# Building a nanobody interface on a Glyoxalase surface

The site poses a mixed chemical problem. Much of it is nonpolar, built from alanine, leucine, methionine and phenylalanine side chains, and it calls for close-fitting, water-shedding partners. Threonines, a serine and two glutamates are set among these groups, along with exposed backbone that can hydrogen-bond. A binder must cover the greasy parts without stranding the polar ones.

The target is a Glyoxalase from a Mycobacteriales bacterium, and the binder is a nanobody, whose three variable loops are called CDR1, CDR2 and CDR3. Every structure and every verdict on binding below was computed; none was measured.

Target sequence: MPTMVFPNLPVRNVAAARAFYTDLGFAINEDFSNENAVCVVVTDNVCVMAVDSEFFLSNTTKALADTKHVIGGALAIALESRAAVDKLVDAALASGGTQATPTTEMEGFYSRNFYDLDGHQWDVLHMG

Starting nanobody sequence: QVQLQESGGGLVQAGGSLRLSCAASGSTDGFLYSGWYRQAPGKEREFVAGIVYFGLTNYADSVKGRFTISRDNAKNTVYLQMNSLKPEDTAVYYCAVVERRRTGGRGGPVKVYAYWGQGTQVTVSS

Folding the sequences together gives this model.
Amino acid sequence: MPTMVFPNLPVRNVAAARAFYTDLGFAINEDFSNENAVCVVVTDNVCVMAVDSEFFLSNTTKALADTKHVIGGALAIALESRAAVDKLVDAALASGGTQATPTTEMEGFYSRNFYDLDGHQWDVLHMG
Amino acid sequence: QVQLQESGGGLVQAGGSLRLSCAASGSTDGFLYSGWYRQAPGKEREFVAGIVYFGLTNYADSVKGRFTISRDNAKNTVYLQMNSLKPEDTAVYYCAVVERRRTGGRGGPVKVYAYWGQGTQVTVSS
């Protein structure tokens, strides 16, 4: 089995997170999903787990970050075209996400971003 | 302001190699993206290679497998190693960088700035 990565993001409402990421066009791996977590397929080897915040906290001794005011990490995803970047980010903003920083646009590099419903940052970029 | 200095260009025979450097100086909080571009006489400037701050790279199809972009963060310098050069690689090569600069202190608004070098000539003879 190849190495896999499962970034865990605490969410306030698992059903709302599922709807959000489905609206963005991600597939859901139902075999790895339950009432406490939704497995959002990013690639064959990377799945983002949207995890109920109380369940997430049961696995750590630290307090949950208040993503309204602080940031603890970000995910970057590189896509095949500017159109793919726009499709993903436009869907996120239409589904309740918000923009974090201004769009970066130049020949050969295009980068947009959003905070998801729970304040987790995604950077979405294309080089080429 | 950021200033970029390209170097390493010159005349080389087909099949040869060159290494271009782009040294950045001036005040910056770091570069989100650095890239190499080229412009041949009578043609539009085209993307050659790019690298983002966390190391992801991309290349134009015409140079894949022959050119390698890399970065030395300690020297604030971006490189383009050009191998197996062809006459059609003849062009002025430019580097460009993008920075994000926070205004208004910690947590304040962010502006995006792009900077271009003056260019270095690469000539590949047959």

Residues are numbered sequentially along each chain, not by an antibody scheme.

In the starting model, binder Y33 (CDR1) lay against target M106, F109 and M127. From CDR2, V52 covered F109 and M127, F54 covered A76 and L125, and L56 covered M127, while the N58 side chain hydrogen-bonded to the backbone of M127. From CDR3, V98 met T104 and M106, V110 met T101 and P102, and V112 met T104. In the framework, Y37 hydrogen-bonded to the backbone of E107, and R45 formed a salt bridge with E107.

## 1. Y33Q/I51L

This mutant changed Y33 in CDR1 and I51 in CDR2. It was predicted to destabilize the complex strongly, so the starting design remained the best design so far. Y33 had touched M106, F109 and M127; Q33 kept only F109. Residue 51 made slight contact with M127 before and after. A likely reason is that glutamine, polar and without a ring, was a poor substitute for tyrosine on this nonpolar surface, though the pair was not separated.

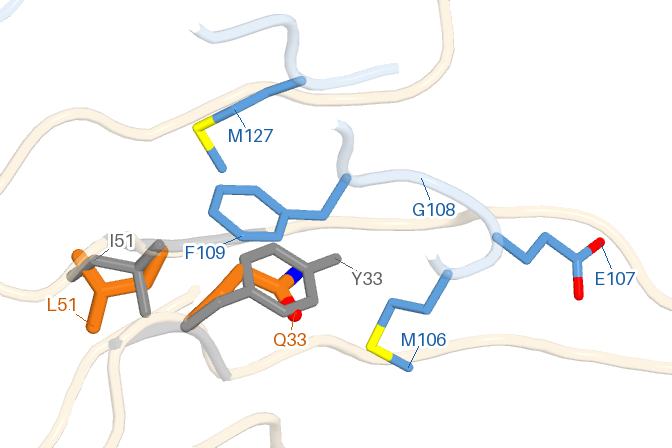
Y33Q and I51L beside target residues M106, E107, G108, F109 and M127, with the old side chains in gray, the new ones in orange and the target's residues in blue. These views use one predicted model apiece and draw its polar contacts as dashes; the description keeps to bonds found in a majority of the models.

## 2. Y33R/L56Y

Here Y33 became arginine and L56, in CDR2, became tyrosine. Strong destabilization of the complex was predicted, and the mutant was set aside. Y33 and L56 had both packed against M127, but the model offered no dependable placement for the mutant, so its contacts cannot be compared. One plausible problem is the positive charge that R33 brought to a largely nonpolar patch. The contribution of L56Y is unknown.

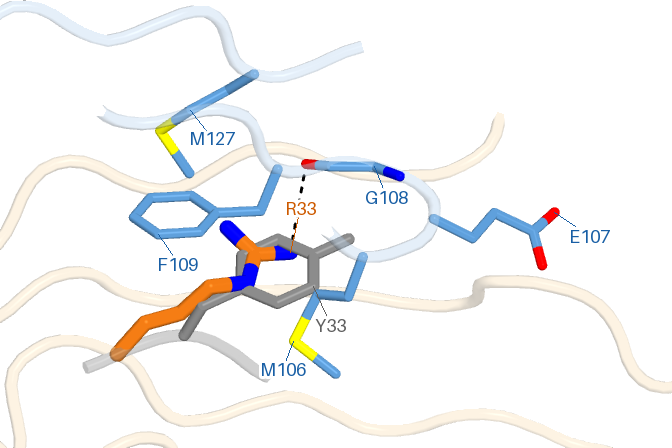
Y33R beside target residues M106, E107, G108, F109 and M127.

## 3. L32W/F54I

This mutant paired L32W in CDR1 with F54I in CDR2. It was predicted to leave the stability of the complex about unchanged, and the best design so far stayed in place. L32 had packed on F109 alone; W32 also reached T104, S111 and D123. Meanwhile I54 made only light contact with A76 and L125, which F54 had covered well. The wider tryptophan surface may have offset the smaller one at 54.

Contacts also shifted nearby: R45 lost its salt bridge with E107, while the backbone of F47 gained a hydrogen bond to the same residue.

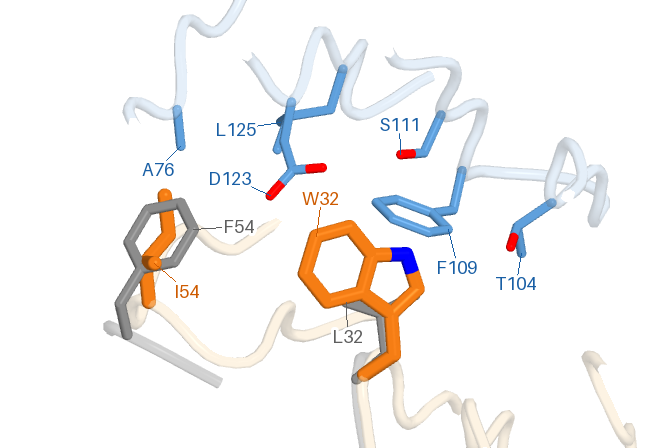
L32W and F54I beside target residues A76, T104, F109, S111, D123 and L125.

## 4. Y33G/F54L/V112Y

Three loops changed at once: Y33G in CDR1, F54L in CDR2 and V112Y in CDR3. The complex was predicted to be strongly destabilized, and none of the mutations was kept. In the best design so far, Y33 covered M106, F109 and M127, F54 covered A76 and L125, and V112 sat on T104. The mutant had no reliable modelled position. Glycine has no side chain with which to replace the tyrosine ring, a probable part of the loss, but the three mutations cannot be ranked.

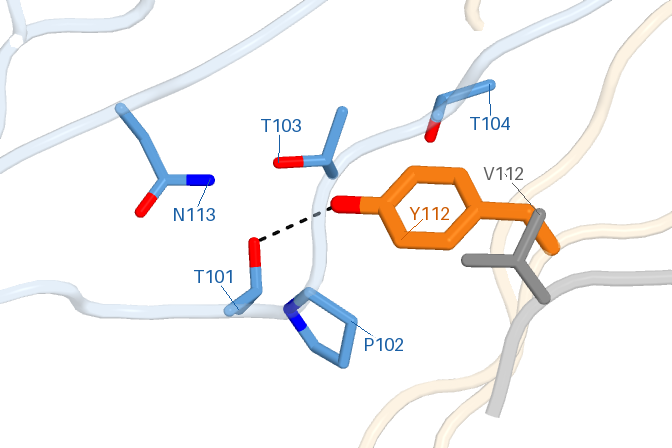
V112Y beside target residues T101, P102, T103, T104 and N113.

## 5. L56T/V110E

L56T lay in CDR2 and V110E in CDR3. Together they were predicted to destabilize the complex, plainly though not drastically, and were not carried forward. T56 kept only a trace of the contact L56 had made with M127. V110 had packed on T101 and P102, whereas E110 kept only P102. A charged side chain pressed against nonpolar proline is a reasonable suspect, although L56T may share the blame.

Elsewhere L32 lost F109. V52 gained L125, and Y53 gained a hydrogen bond to D123, without rescuing the mutant.

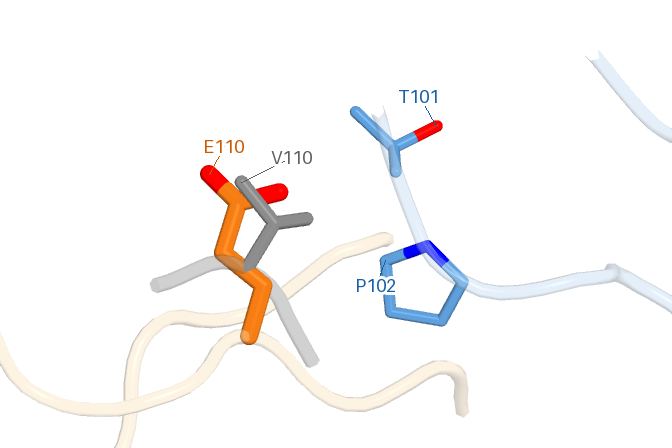
V110E beside target residues T101 and P102.

## 6. G50F/I51Y

Neighboring CDR2 residues both received large aromatic side chains. This was predicted to destabilize the complex strongly, leaving the best design so far as it was. G50 and I51 had each made only marginal contact with M127, and the mutant's own pose was too uncertain to read. Size offers a tentative explanation: glycine has no side chain, so phenylalanine needed space that may not have been available. I51Y also added bulk.

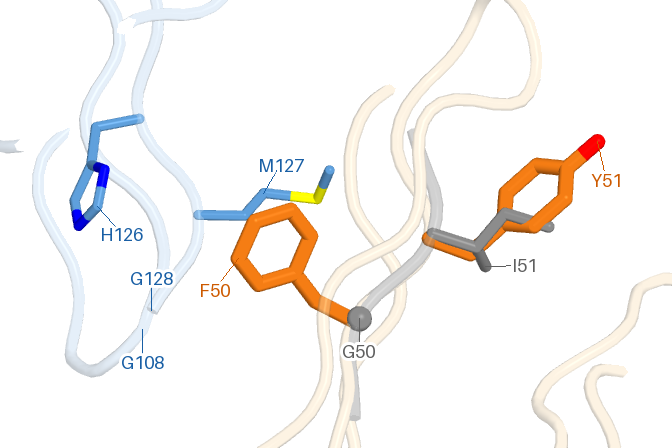
G50F and I51Y, laid onto the earlier design's pose, beside target residues G108, H126, M127 and G128.

## 7. Y33L/L56I

Both replacements in this mutant were nonpolar: Y33L and L56I. Even so, the complex was predicted to be strongly destabilized, and the mutant was dropped. L33 still packed on M106 and F109 but lost M127, and I56 now made only slight contact with M127. Since L33 was greasy yet still costly in this pair, the missing aromatic ring may matter, with L56I as a possible contributor.

Y37 gained M106, F47 gained E107 and V112 gained P102, while R45 lost its salt bridge with E107. The gains evidently did not compensate.

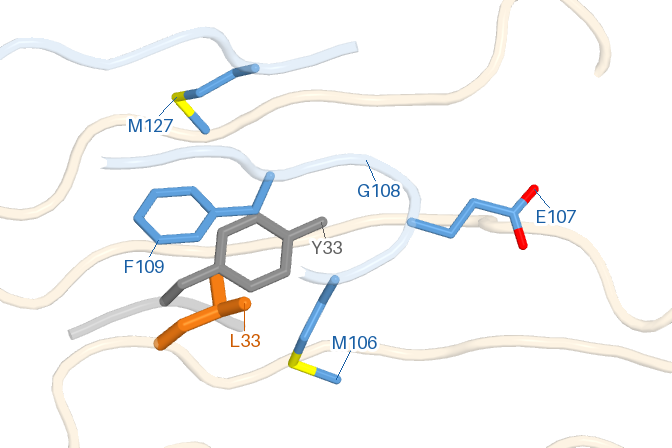
Y33L beside target residues M106, E107, G108, F109 and M127.

## 8. Y33N/I51Y/F54L

This mutant joined Y33N in CDR1 to I51Y and F54L in CDR2. A strong destabilization of the complex was predicted, so nothing was carried forward. Y33 had covered M106, F109 and M127, and F54 had covered A76 and L125; I51 had contributed little. No trustworthy arrangement emerged for the replacements. Asparagine is small, polar and ringless, a likely handicap where Y33 had met nonpolar side chains, but the other two mutations remain entangled with it.

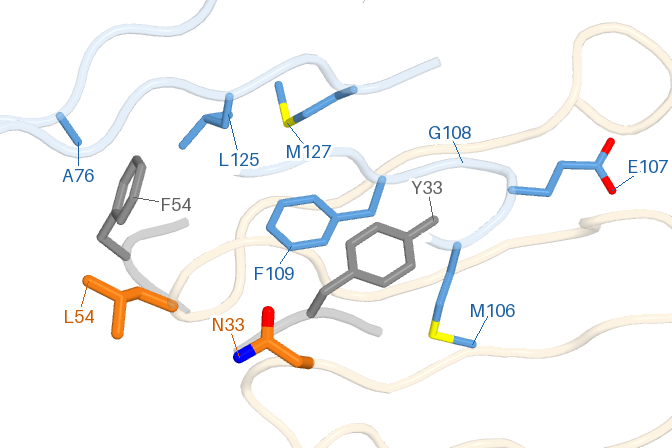
Y33N and F54L beside target residues A76, M106, E107, G108, F109, L125 and M127.

## 9. I51M/F54Y

Two CDR2 residues changed, I51 to methionine and F54 to tyrosine. The mutant was predicted neither to stabilize nor to destabilize the complex appreciably, and the best design so far was retained. M51 touched M127 as lightly as I51 had. Y54 held on to A76 but gave up L125. Tyrosine keeps the aromatic ring of phenylalanine, which may be why the swap was tolerated.

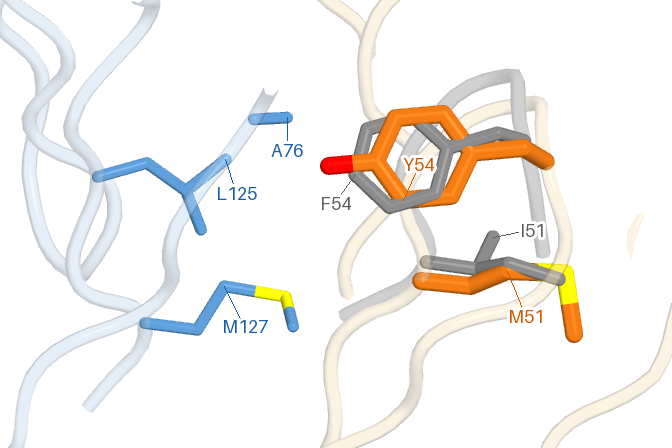
F54Y and I51M beside target residues A76, L125 and M127.

## 10. N58T/A96G/V98Y

One CDR2 mutation, N58T, was combined with A96G and V98Y in CDR3. The complex was predicted to be strongly destabilized, and all three were discarded. N58 had hydrogen-bonded through its side chain to the backbone of M127, V98 had packed on T104 and M106, and A96 had only grazed M106. The mutant could not be placed with confidence. The much larger tyrosine at 98 may have crowded the site, but the contacts do not single out a culprit.

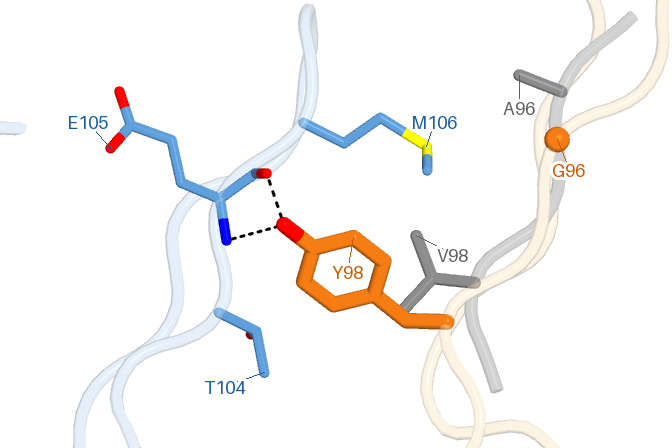
V98Y and A96G beside target residues T104, E105 and M106.

## 11. L56I/N58D/A96V

L56I and N58D changed CDR2, and A96V changed CDR3. Again, strong destabilization of the complex was predicted, and the best design so far stood. L56 and N58 had both engaged M127, the latter by a hydrogen bond to its backbone, while A96 had scarcely met M106. With no settled pose, the fate of these contacts is unclear. N58D replaced a neutral amide with a negative charge, which may have disturbed that polar contact; the other mutations could also have contributed.

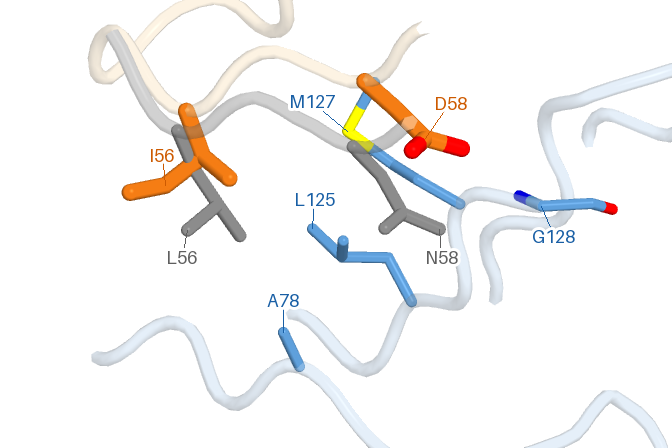
N58D and L56I beside target residues A78, L125, M127 and G128.

## 12. Y33Q/G50L

Y33Q returned, this time with G50L in CDR2. This mutant too was predicted to destabilize the complex strongly, and it was not adopted. The contacts of Y33 with M106, F109 and M127 could not be traced in the mutant, whose placement was unreliable, nor could the slight contact of G50 with M127. The loss of the tyrosine ring and the added bulk at 50 are both credible causes, and this pair cannot divide them.

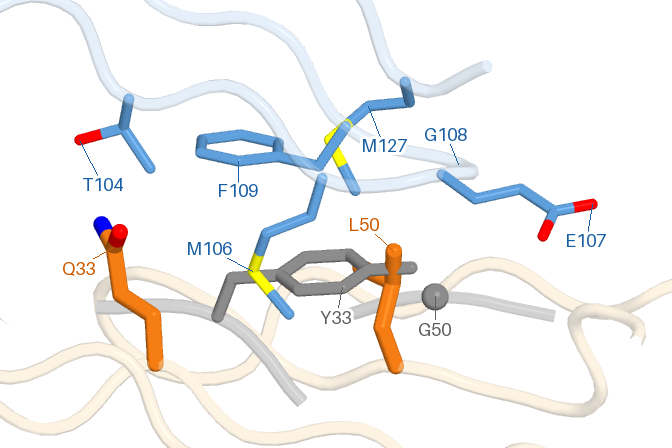
Y33Q and G50L beside target residues T104, M106, E107, G108, F109 and M127.

## 13. L56A/V110I

This mutant shortened L56 to alanine and lengthened V110 to isoleucine. The predicted stability of the complex barely moved, so the best design so far did not change. A56 kept only faint contact with M127, and I110 held P102 but not T101. F47 gained M127 and V52 gained L125, which may have made up for the smaller side chain at 56. Position 110 also stayed nonpolar, in keeping with its proline neighbor.

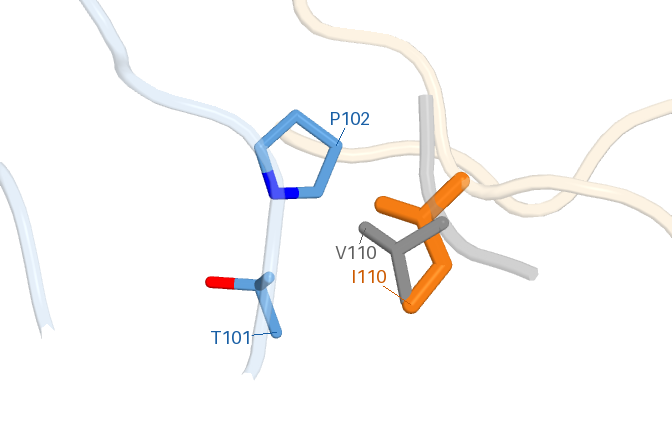
V110I beside target residues T101 and P102.

## 14. L56M/K111E

L56M altered CDR2, while K111E reversed a charge in CDR3. The mutant was predicted to stabilize the complex, and both mutations were carried forward in a new best design so far. M56 kept M127 and added A78, a nonpolar match that may have helped. Neither K111 nor E111 made a steady contact with the target, so the contacts do not show what K111E did.

Y33 lost M127 and R45 lost its salt bridge with E107, but Y37 gained M106, and F47 gained packing and a backbone hydrogen bond to E107. Similar shifts around E107 had accompanied L32W/F54I and Y33L/L56I, so they do not by themselves predict an outcome.

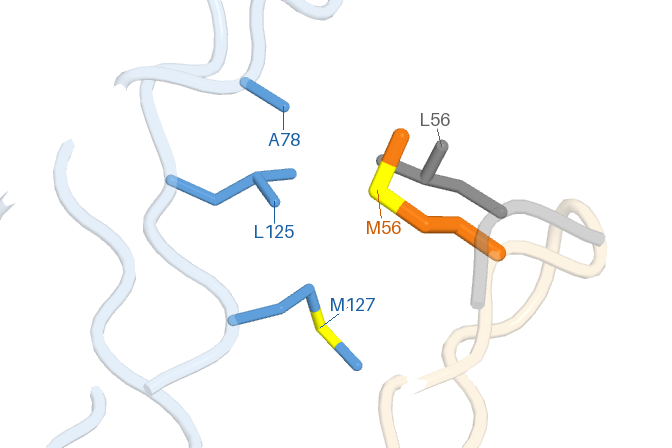
L56M beside target residues A78, L125 and M127.

## 15. L32E/M56L/V98I

Starting from that design, this mutant introduced L32E in CDR1 and V98I in CDR3, and returned residue 56 to leucine. It was predicted to stabilize the complex further, and it became the best design so far, with K111E still present. L32 had packed on T104 and F109. E32 kept F109 and hydrogen-bonded to T104 and S111, a sensible pairing of polar groups that may account for part of the gain.

I98 held T104 and M106, as V98 had. L56 kept M127 but gave up A78, and R100 gained a hydrogen bond to the backbone of P102. The share of each mutation is unresolved.

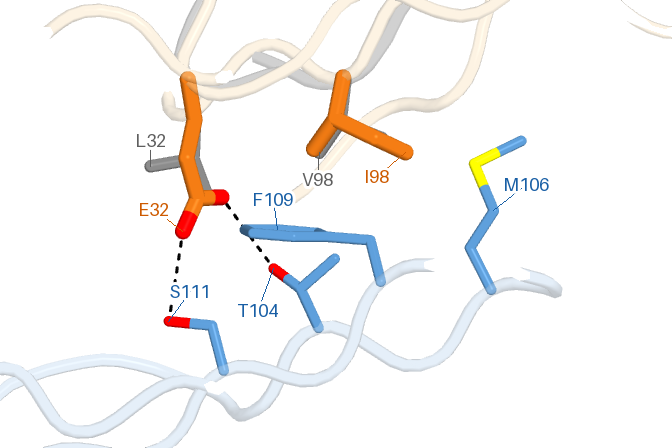
L32E and V98I beside target residues T104, M106, F109 and S111.

## 16. R100L/A114I

Both mutations fell in CDR3 and exchanged residues for larger or greasier ones: R100L and A114I. The complex was predicted to be stabilized once more, and both entered the best design so far. R100 had hydrogen-bonded to T101, T104 and the backbone of P102; L100 gave these up and packed on T104. A114 had no steady target contact, whereas I114 packed on M106.

A96 also gained M106, and I98 gained F109. Added nonpolar packing may have outweighed the lost hydrogen bonds, but the pair does not show which mutation mattered more.

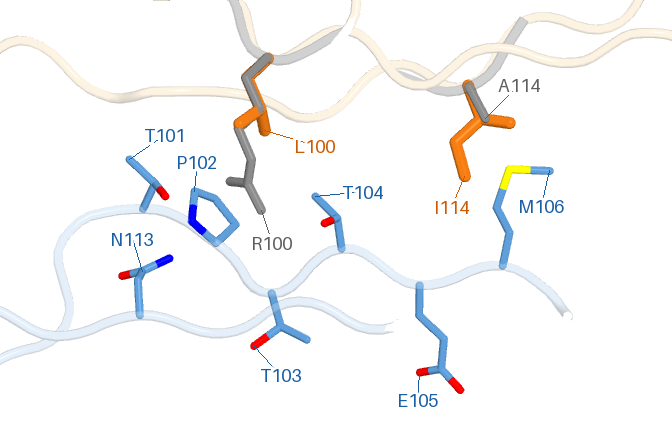
R100L and A114I beside target residues T101, P102, T103, T104, E105, M106 and N113.

## 17. G50M/I51V/I98F

This mutant combined G50M and I51V in CDR2 with I98F in CDR3. It was predicted to destabilize the complex strongly, and the best design so far was left intact. I98 had packed on T104, M106 and F109, while G50 and I51 had only skimmed M127. No dependable pose was found for the mutant. Extra bulk at 50, at 98 or at both may have been hard to accommodate.

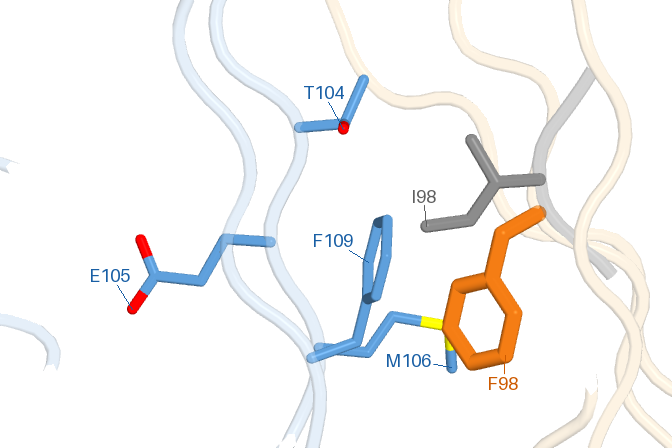
I98F, laid onto the earlier design's pose, beside target residues T104, E105, M106 and F109.

## The final design

The overall best was the R100L/A114I mutant. Relative to the start it carried L32E, V98I, R100L, K111E and A114I, with L56 restored. Its complex was predicted to be far more stable than the starting one, with a confidently modelled interface.

Final nanobody sequence: QVQLQESGGGLVQAGGSLRLSCAASGSTDGFEYSGWYRQAPGKEREFVAGIVYFGLTNYADSVKGRFTISRDNAKNTVYLQMNSLKPEDTAVYYCAVIELRRTGGRGGPVEVYIYWGQGTQVTVSS

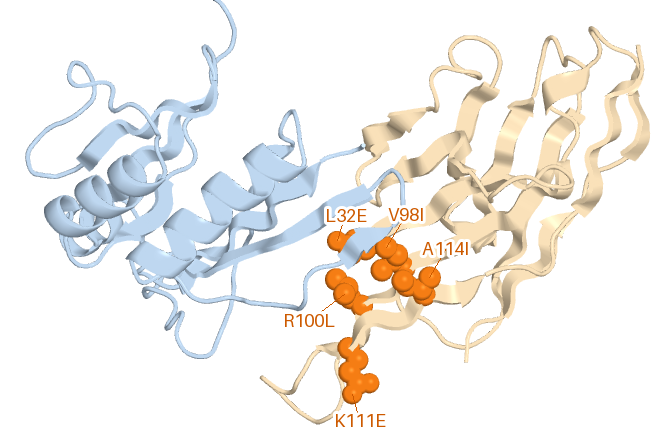
The whole final complex, with the target in pale blue, the binder in pale orange and the side chains that differ from the start as orange spheres.

## What this target wants from a binder

The predictions favor a mostly nonpolar surface with polar groups at chosen points. Binder Y33 should stay aromatic beside target M106 and F109: glutamine, arginine, glycine, leucine and asparagine all appeared in strongly destabilized mutants, though never alone. Position 98 favors a branched, medium-sized side chain facing T104, M106 and F109. Isoleucine was present in a stabilized mutant, while tyrosine and phenylalanine appeared only in strongly destabilized combinations.

Around M127, V52 and L56 supply nonpolar cover. Position 56 seems adaptable, since methionine and even alanine occurred in mutants that held steady or improved. N58 is best kept for its hydrogen bond to the M127 backbone, as both threonine and aspartate came with large losses, again in company. F54 covers A76 and L125, but isoleucine and tyrosine were tolerated there in their pairs.

At position 32, glutamate suits T104 and S111 while still meeting F109. Toward the other edge, V110 should remain nonpolar against P102, L100 and V112 can cover T104, and I114 adds packing on M106. Y37 and F47 hold E107 by hydrogen bonds and were never mutated, so their importance is inferred from contacts alone.

What to avoid is bulk at G50, where phenylalanine, leucine and methionine all accompanied strong destabilization, and charge at 33 or 110. The benefit of K111E remains unexplained. Because most mutations were made together, these are preferences to test one at a time, and then at the bench.